Student: The target is a CheW-like domain-containing protein from Chromatiaceae, possibly just one domain of it.

Target sequence: MSDITTIEAVLSARGLLSFAGVRILLNAGDLRMIESASDLVRTDPPSQGVGWIAVSDQWRPVYALSFDLTPLVDEVAAARPVCAVLGDGGNLFGLLCDDVLVARGEPLAFRSPPRAMLGAGSPILGLSSDQGKLVCGTDAASLARCIGTAIGLDRRIGHEVAET

Starting minibinder: MREKLREALKDFFSDEELKEIVEELKEYYKDVLGDIDREDVMILVALIFGRLGREDIEEVVDELEE

The predicted pose of the binder on its target:
Amino acid sequence: MSDITTIEAVLSARGLLSFAGVRILLNAGDLRMIESASDLVRTDPPSQGVGWIAVSDQWRPVYALSFDLTPLVDEVAAARPVCAVLGDGGNLFGLLCDDVLVARGEPLAFRSPPRAMLGAGSPILGLSSDQGKLVCGTDAASLARCIGTAIGLDRRIGHEVAET
Amino acid sequence: MREKLREALKDFFSDEELKEIVEELKEYYKDVLGDIDREDVMILVALIFGRLGREDIEEVVDELEE
């Protein structure tokens, strides 16, 4: 039983990611770092990923998503200039974006997704409109699960690359 | 529901399910999202229906806008 007021209160803290026309809003705690895509190591990328980024002496997988939030490997997506490092507890991963903003924002009113979206396994937890643009509320855990399901990735990165 | 769209989605949804989804989206679109632009409506449809081609997404959006 969620109503509009409850959703509004939950999504007041903000990392805003943009790619392929999609706008994703996260709690700022889920956005751990913002890095340049020039810092990626692109050799031997993870399956359906675009590369690796070093975070705290561990390599983390980096992905680029299509507008439907599935992994995409093509030249345009791989050329996105910003890497958002997202965290689901200790499970860190990167997401290539066209832009990433951190804002102490005014709240947006979010509504529960339509039932059809919930049945489709979407990572989206709420939808809103901001200045005529769709904003999708989610969290790092939901995105990690969705990506992992799409490519068979364990939500926990199962082994560590010890040193950079 | 146009026959081309029905054929694209038949492996995933029955005709009855498609009608229910479209009606739900019409209400949701009007009630929650208001006046978002067409490209954003196409993203919403893609998030629900997955791997549709552009032409099929446009057809769903056309149905929503009628």
């Amino acid at each position: 039983m969620s109503d509009i007021t409850t959703i509004e209160a939950v999504l007041s803290a903000r990392g805003l990611l943009s790619f392929a026309g999609v706008r994703i809003l996260l709690n700022a705690g889920d956005l751990r770092m913002i890095e340049s895509a020039s810092d990626l190591v692109r050799t031997d990328p993870p399956s359906q990923g675009v590369g690796w980024i070093a975070v705290s002496d561990q390599w983390r997988p980096v992905y680029a998503l299509s507008f439907d939030l599935t992994p995409l490997v093509d030249e345009v997506a791989a050329a996105r200039p910003v890497c958002a490092v997202l965290g689901d507890g200790g499970n860190l991963f990167g997401l290539l974006c066209d832009d990433v903003l951190v804002a102490r924002g005014e709240p947006l009113a979010f509504r529960s997704p339509p039932r059809a979206m919930l049945g489709a396994g979407s990572p989206i937890l709420g939808l809103s409109s901001d200045q005529g643009k769709l904003v999708c509320g989610t969290d790092a855990a939901s995105l990690a699960r969705c990506i992992g399901t799409a490519i068979g990735l364990d939500r926990r990165i199962g082994h560590e690359v010890a040193e950079t | 529901m146009r026959e081309k769209l029905r054929e694209a989605l038949k492996d995933f949804f029955s005709d009855e399910e498609l009608k229910e989804i479209v009606e739900e989206l019409k209400e949701y679109y009007k009630d929650v999202l208001g006046d978002i632009d067409r490209e954003d409506v196409m993203i919403l449809v893609a998030l629900i229906f997955g791997r549709l081609g552009r032409e099929d997404i446009e057809e769903v959006v056309d149905e929503l806008e009628e």

Tutor: All structures and binding outcomes here are computer predictions, not measurements.

Student: Does predicted binding go up, down or stay flat with the binder mutations Glu24→Trp, Leu25→Ile, Tyr28→Val and Ile43→Gly?

Tutor: Far down, with no reliable pose. In the starting design, our template, Glu24 forms a salt bridge with target Arg115, while Tyr28 lies against target Ser112 through Pro114 and hydrogen-bonds to the backbone. Leu25 touches target Pro114, and Ile43 target Gly21 and Val22. Losing a charge and shrinking two contacting side chains probably removes too much.

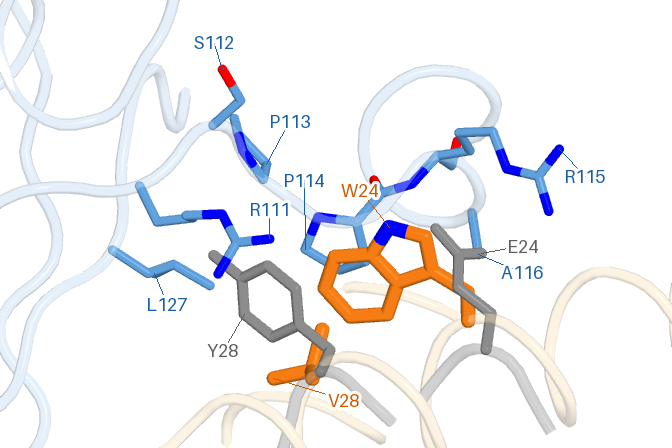
Glu24→Trp and Tyr28→Val overlaid on the template's pose near target Arg111 to Ala116, with old side chains gray, new ones orange and target residues blue. These views use one predicted model apiece and draw its polar contacts as dashes; some don't hold up in repeat predictions, and the text doesn't count them.

Student: Is the Asp40→Asn mutant predicted to bind better, worse or the same as the template?

Tutor: Better, so it becomes the template. Position 40, in the binder's third helix, gives up a salt bridge with target Lys133 but still rests against Lys133 and Leu134 and hydrogen-bonds to the Leu134 backbone. A neutral amide may be easier than a charge to tuck against that strand.

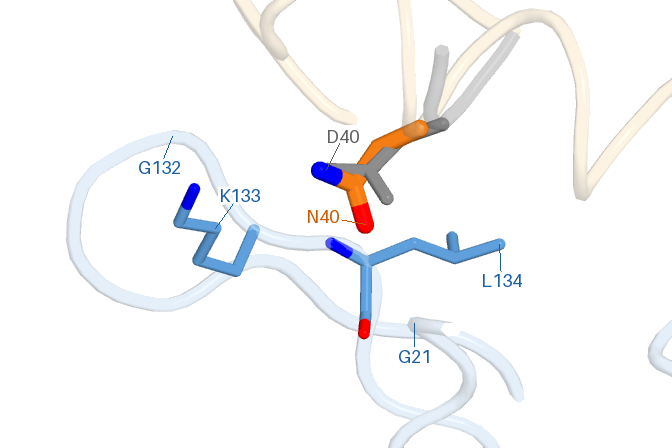
Asp40→Asn beside target Lys133 and Leu134.

Student: Is the design a weaker predicted binder after Leu44→Phe, Leu47→Ile and Ile48→Ala?

Tutor: No, it is stronger, and all three carry forward. Leu44 only grazes the target, whereas Phe44 sits against its Pro114, Met117 and Leu127. Ile47 keeps the contacts with target Asp68, Leu69 and Met117, and Ala48 keeps Met117 but leaves Ala116. The ring plausibly fills a hydrophobic hollow, though its contribution is not isolated.

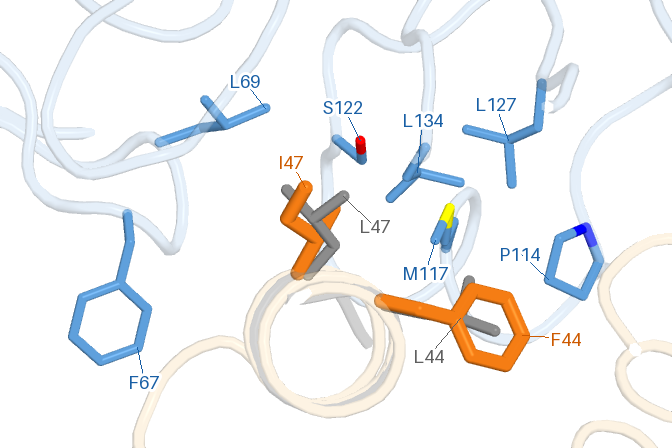
Leu47→Ile and Leu44→Phe among target Leu69, Pro114, Met117 and Leu127.

Student: Up, down or flat for predicted binding after Leu33→Met and Ala48→Asn?

Tutor: Sharply down. Met33, in a binder loop, adds target Ser129 and Lys133 to the existing Leu134 contact, but Asn48 puts a polar group against hydrophobic target Met117. Binder Glu24 also loses its hydrogen bonds to the target backbone. Either change might outweigh the added contacts.

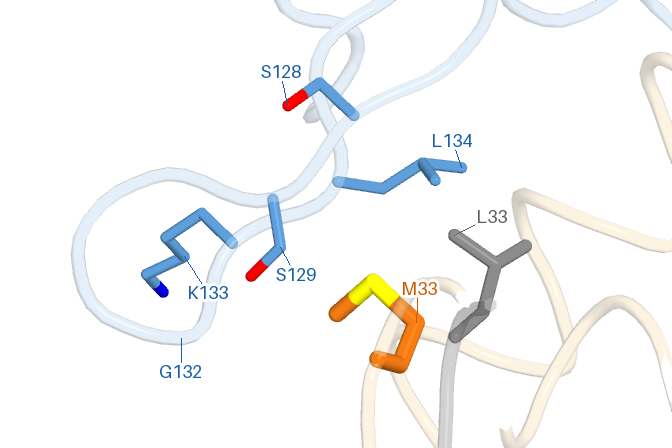
Leu33→Met near target Ser129, Lys133 and Leu134.

Student: With Ile21→Leu, Leu25→Ile and Ile36→Arg, is the prediction better, worse or the same?

Tutor: Much worse, and no dependable pose emerges. In the template, these residues touch target Ala116, Pro114, and Gly132 with Leu134, respectively. Arg36 would bring positive charge to a hydrophobic contact next to target Lys133, making it a suspect, although the two milder swaps could matter too.

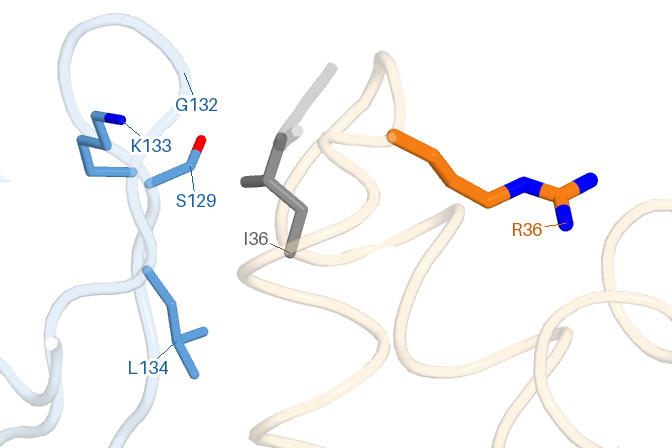
Ile36→Arg overlaid on the template's pose near target Gly132, Lys133 and Leu134.

Student: Do Phe44→His, Ala46→Met and Arg51→Lys weaken predicted binding?

Tutor: Yes, greatly, leaving the pose uncertain. His44 is more polar than the ring it replaces among target Pro114, Met117 and Leu127. Met46 may be too large where alanine meets target Phe67 and Asp68. Arg51 only brushes that aspartate, so it has less contact to lose.

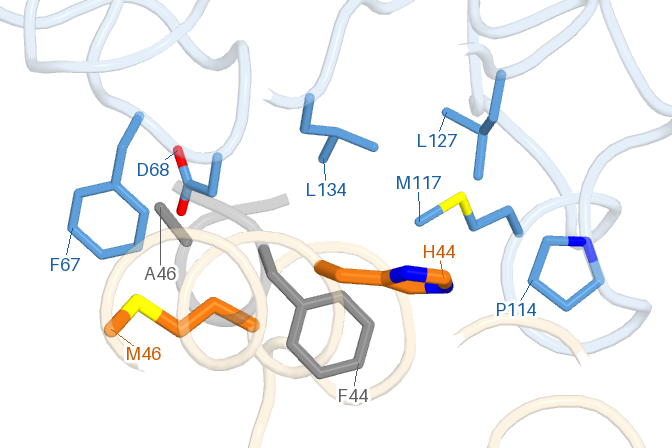
Phe44→His and Ala46→Met near target Phe67, Asp68, Met117 and Leu127.

Student: Does predicted binding rise, fall or hold after Leu25→Phe, Ile36→Leu, Gly50→Pro and Glu66→Ser?

Tutor: It rises, and all four enter the template. Phe25 stays on target Pro114. Leu36 keeps target Leu134 and trades Gly132 for Ser129 and Lys133. Pro50 settles against target Asp68, which glycine hardly reaches, and may stiffen its loop. Position 66 has no lasting contact either way. Closer packing is a plausible explanation, but the credit cannot be divided.

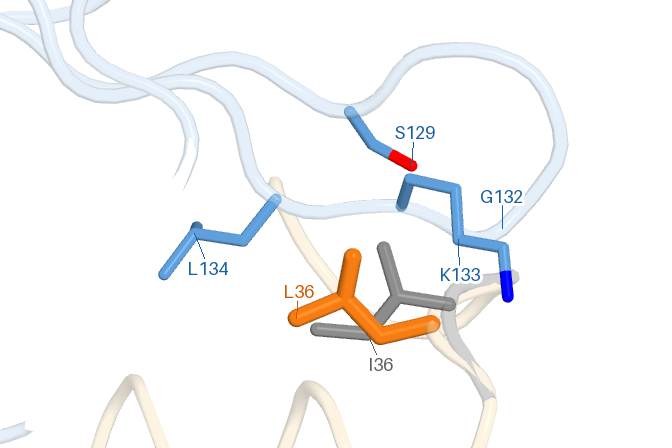
Ile36→Leu beside target Ser129, Gly132, Lys133 and Leu134.

Student: Is the mutant with Phe12→Leu, Glu24→Val and Asn40→Lys expected to bind better, worse or the same?

Tutor: Far worse, with no trustworthy pose. Val24 cannot keep the salt bridge to target Arg115. Lys40 replaces the amide bonded to target Leu134 with a positive charge beside Lys133, and Leu12 removes a ring touching target Gly119. Any of these could contribute.

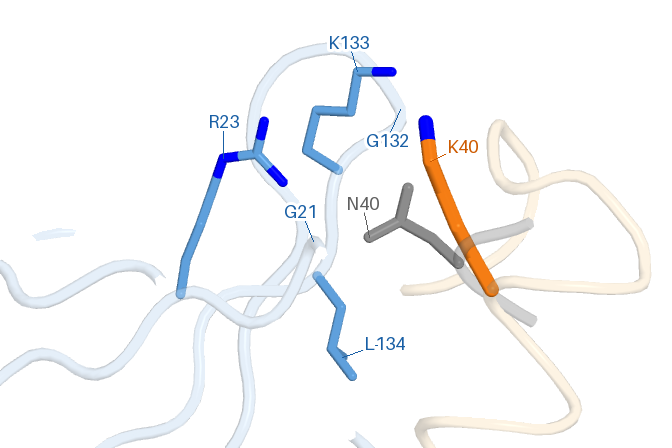
Asn40→Lys overlaid on the template's pose near target Arg23, Lys133 and Leu134.

Student: Is predicted binding poorer after Ile21→Val and Glu27→Arg?

Tutor: No, it improves, and both are kept. Val21 only skims target Arg115 and Ala116, which isoleucine presses against, and position 27 has no steady contact before or after. Elsewhere, binder Arg51 gains contact with target Thr70 and a hydrogen bond from its backbone to Asp68. The mutated residues' own contacts do not explain the gain.

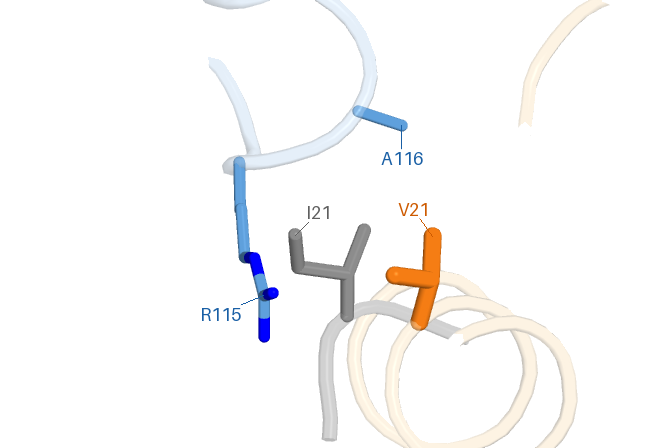
Ile21→Val beside target Arg115 and Ala116.

Student: Up, down or flat in the prediction for Asp37→Thr and Leu64→Val?

Tutor: Down. Thr37 keeps the loop's backbone hydrogen bond to target Gly132 and rests against that residue, but loses the salt bridge to Lys133. Position 64 has no regular target contact in either form. The lost charge pair may matter, though an indirect effect of Val64 is also possible.

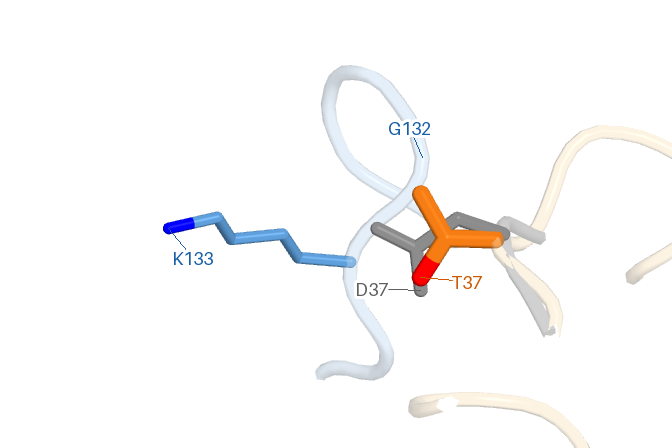
Asp37→Thr beside target Gly132 and Lys133.

Student: Better, worse or the same for predicted binding with Val21→Phe, Glu24→Thr, Ile43→Phe and Phe44→Tyr?

Tutor: Much worse, and the binder has no convincing placement. Phe21 and Phe43 add bulk where the template lies near target Ala116 and Gly21. Thr24 removes the negative charge beside target Arg115, and Tyr44 brings a hydroxyl to the hydrophobic patch around target Met117. Crowding and mismatched polarity are both plausible.

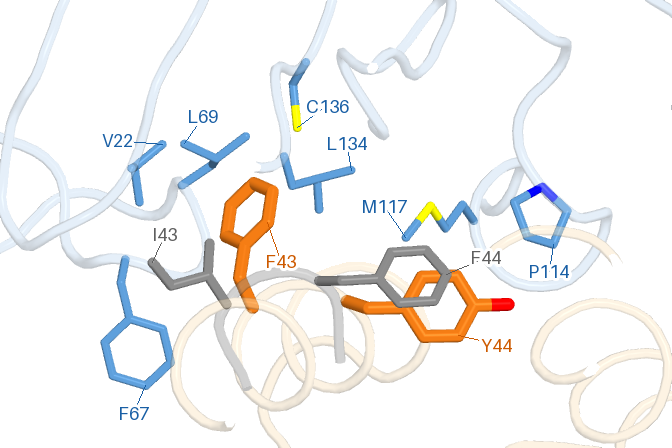
Ile43→Phe and Phe44→Tyr near target Val22, Phe67, Pro114 and Met117.

Student: Does the design bind less well in the model after Asp37→Thr, Arg54→Tyr and Val60→Ile?

Tutor: No, about the same, so the template stays. Thr37 again keeps the backbone bond to target Gly132 and loses the Lys133 salt bridge, while positions 54 and 60 make no steady contact before or after. That bridge therefore looks dispensable in some settings, and we cannot pin the earlier drop on Thr37 alone.

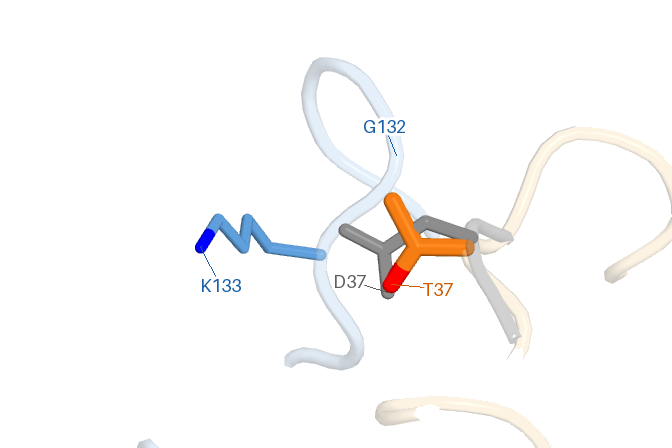
Asp37→Thr next to target Gly132 and Lys133.

Student: Which way does predicted binding move, if at all, after Glu20→Met, Leu33→Val, Phe44→Tyr and Ala48→Gln?

Tutor: A long way down. Met20 loses a salt bridge to target Arg115, and the shorter Val33 no longer holds target Ser128 and Leu134. Tyr44 keeps target Leu127 but leaves Pro114 and Met117, both of which Gln48 now touches. A polar amide is probably a poor substitute for the ring there.

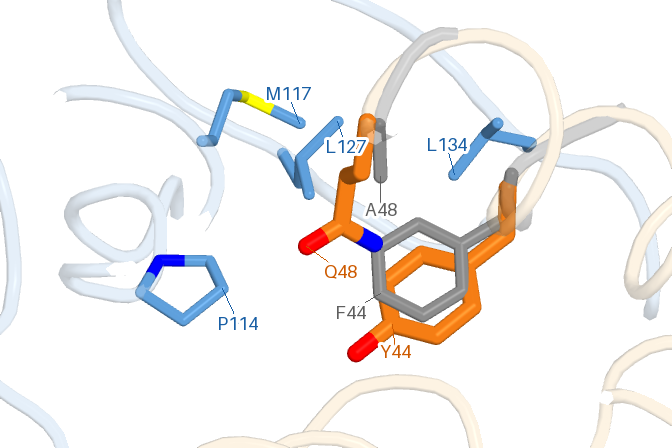
Phe44→Tyr and Ala48→Gln near target Pro114, Met117 and Leu127.

Student: Is the Val21→Ile, Phe25→Leu, Val32→Glu and Ala46→Gly mutant predicted to be better, worse or the same?

Tutor: Worse. Glu32 adds a salt bridge to the existing contact with target Arg111, and Ile21, like valine, makes only light contact. However, Leu25 keeps target Pro114 while losing Ala116, and Gly46 almost lets go of target Phe67 and Asp68. Thinner packing and a less stable helix may outweigh the new charge pair.

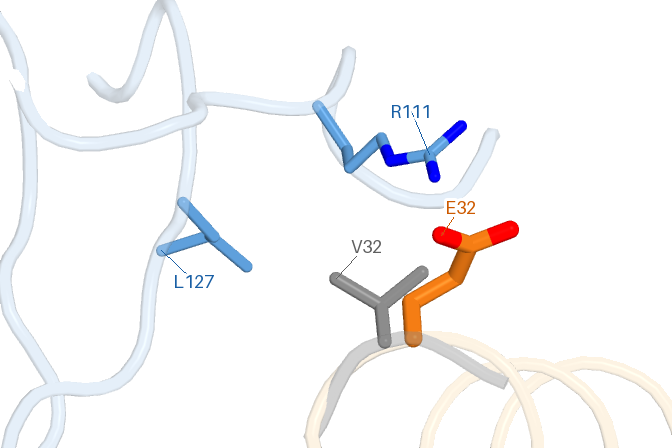
Val32→Glu near target Arg111 and Leu127.

Student: Is it a weaker predicted binder with Glu20→Asp, Asn40→Gln, Ile43→Leu and Ile47→Glu?

Tutor: Yes, much weaker. The shorter Asp20 loses the salt bridge to target Arg115. Gln40 keeps the hydrogen bond to target Leu134 but not the packing, and Leu43 shifts from target Gly21 to Phe67. Glu47 leaves target Asp68 and Met117 and sits against Val22 and Leu69. Burying a charge there is likely costly, despite a new bond from its backbone to target Ser122.

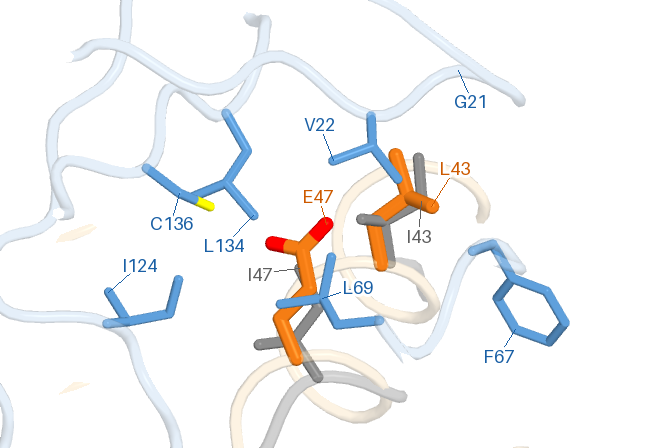
Ile47→Glu and Ile43→Leu near target Gly21, Val22, Phe67 and Leu69.

Student: Up, down or flat for modelled binding after Leu33→Phe and Asp37→Gln?

Tutor: Steeply down. Phe33 keeps target Leu134 but exchanges Ser128 for Leu127 and Ser129, and binder Leu36 loses Ser129. Gln37 retains the backbone bond to target Gly132 without the Lys133 salt bridge. Since one mutant tolerates losing that bridge, the ring may be disturbing the loop, though glutamine is not cleared.

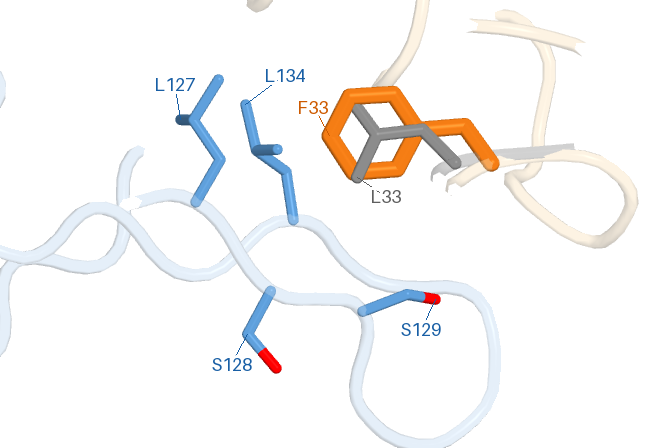
Leu33→Phe beside target Leu127, Ser128, Ser129 and Leu134.

Student: Do Phe25→Asp, Leu36→Gly, Ile47→Leu and Pro50→Asp make predicted binding better, worse or the same?

Tutor: Far worse, without a reliable pose. Asp25 puts charge where a ring covers target Pro114 and Ala116, Gly36 removes the side chain lying on target Leu134, and Asp50 could repel target Asp68. Leu47 is a less likely cause, since the starting design accommodates it.

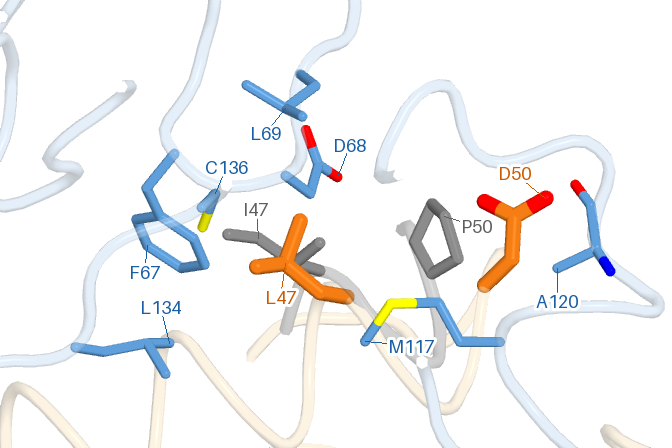
Ile47→Leu and Pro50→Asp near target Asp68, Leu69 and Met117.

Student: Does predicted binding suffer with Phe25→Arg and Leu36→Phe?

Tutor: Yes, severely, and the pose is again uncertain. Arg25 replaces a hydrophobic contact with positive charge near target Arg115. Phe36 may be too bulky for leucine's place against target Ser129, Lys133 and Leu134. Their effects cannot be separated.

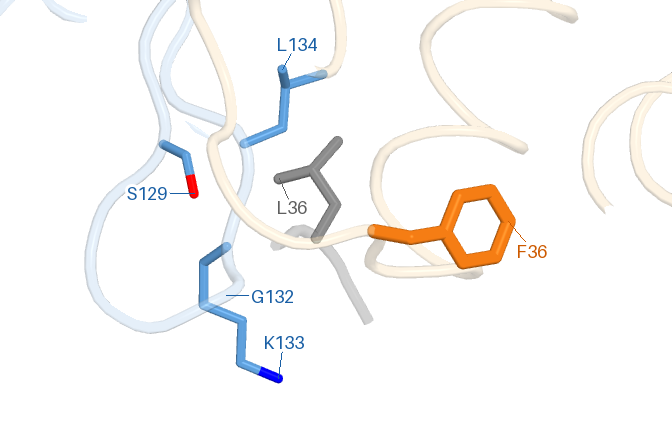
Leu36→Phe overlaid on the template's pose near target Ser129, Lys133 and Leu134.

Student: Which design is best overall?

Tutor: The template formed by Ile21→Val and Glu27→Arg. It also carries Leu25→Phe, Ile36→Leu, Asp40→Asn, Leu44→Phe, Leu47→Ile, Ile48→Ala, Gly50→Pro and Glu66→Ser. It has a confidently modelled interface and is predicted to bind far better than the start.

Final sequence: MREKLREALKDFFSDEELKEVVEEFKRYYKDVLGDLDRENVMIFVAIAFPRLGREDIEEVVDELES

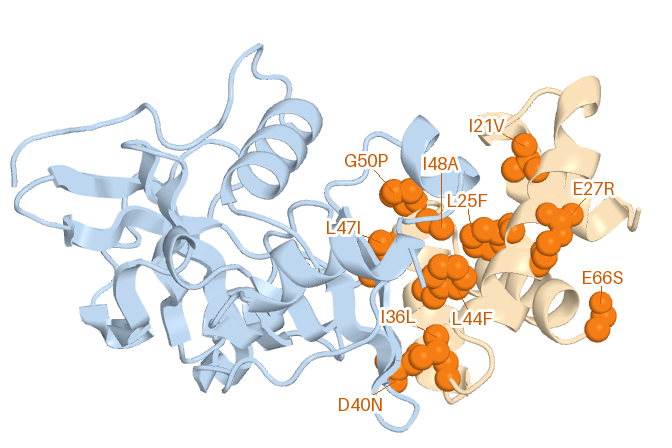
The final complex, with the target pale blue, the binder pale orange and side chains that differ from the start as orange spheres.

Student: What does this target want from a binder?

Tutor: The predictions favor hydrophobic cover over the target's Pro114, Ala116, Met117, Leu127 and Leu69, supplied by binder Phe25, Phe44, Ile47 and a small Ala48. Binder Tyr28 adds a ring and a hydrogen bond to the target Ser112 backbone, while glutamates at 20 and 24 sit by target Arg115.

Along the target strand holding Leu134, they favor binder leucines at 33 and 36 and a neutral Asn40 bonded to the backbone, the only gain traced to a single mutation. Binder Asp37 pairs with target Lys133 but seems less essential. Around target Phe67 and Asp68, compact binder Ala46 and Pro50 fit, with Ile43 nearby on target Gly21.

Most other evidence comes from combined mutations, so the cautions are inferences. The predictions favor avoiding charge at binder positions 25, 36 and 47, polar groups at 44 and 48, rings at 33 and 36, and the loss of Glu24, and they give no reason to trade packing for an extra salt bridge.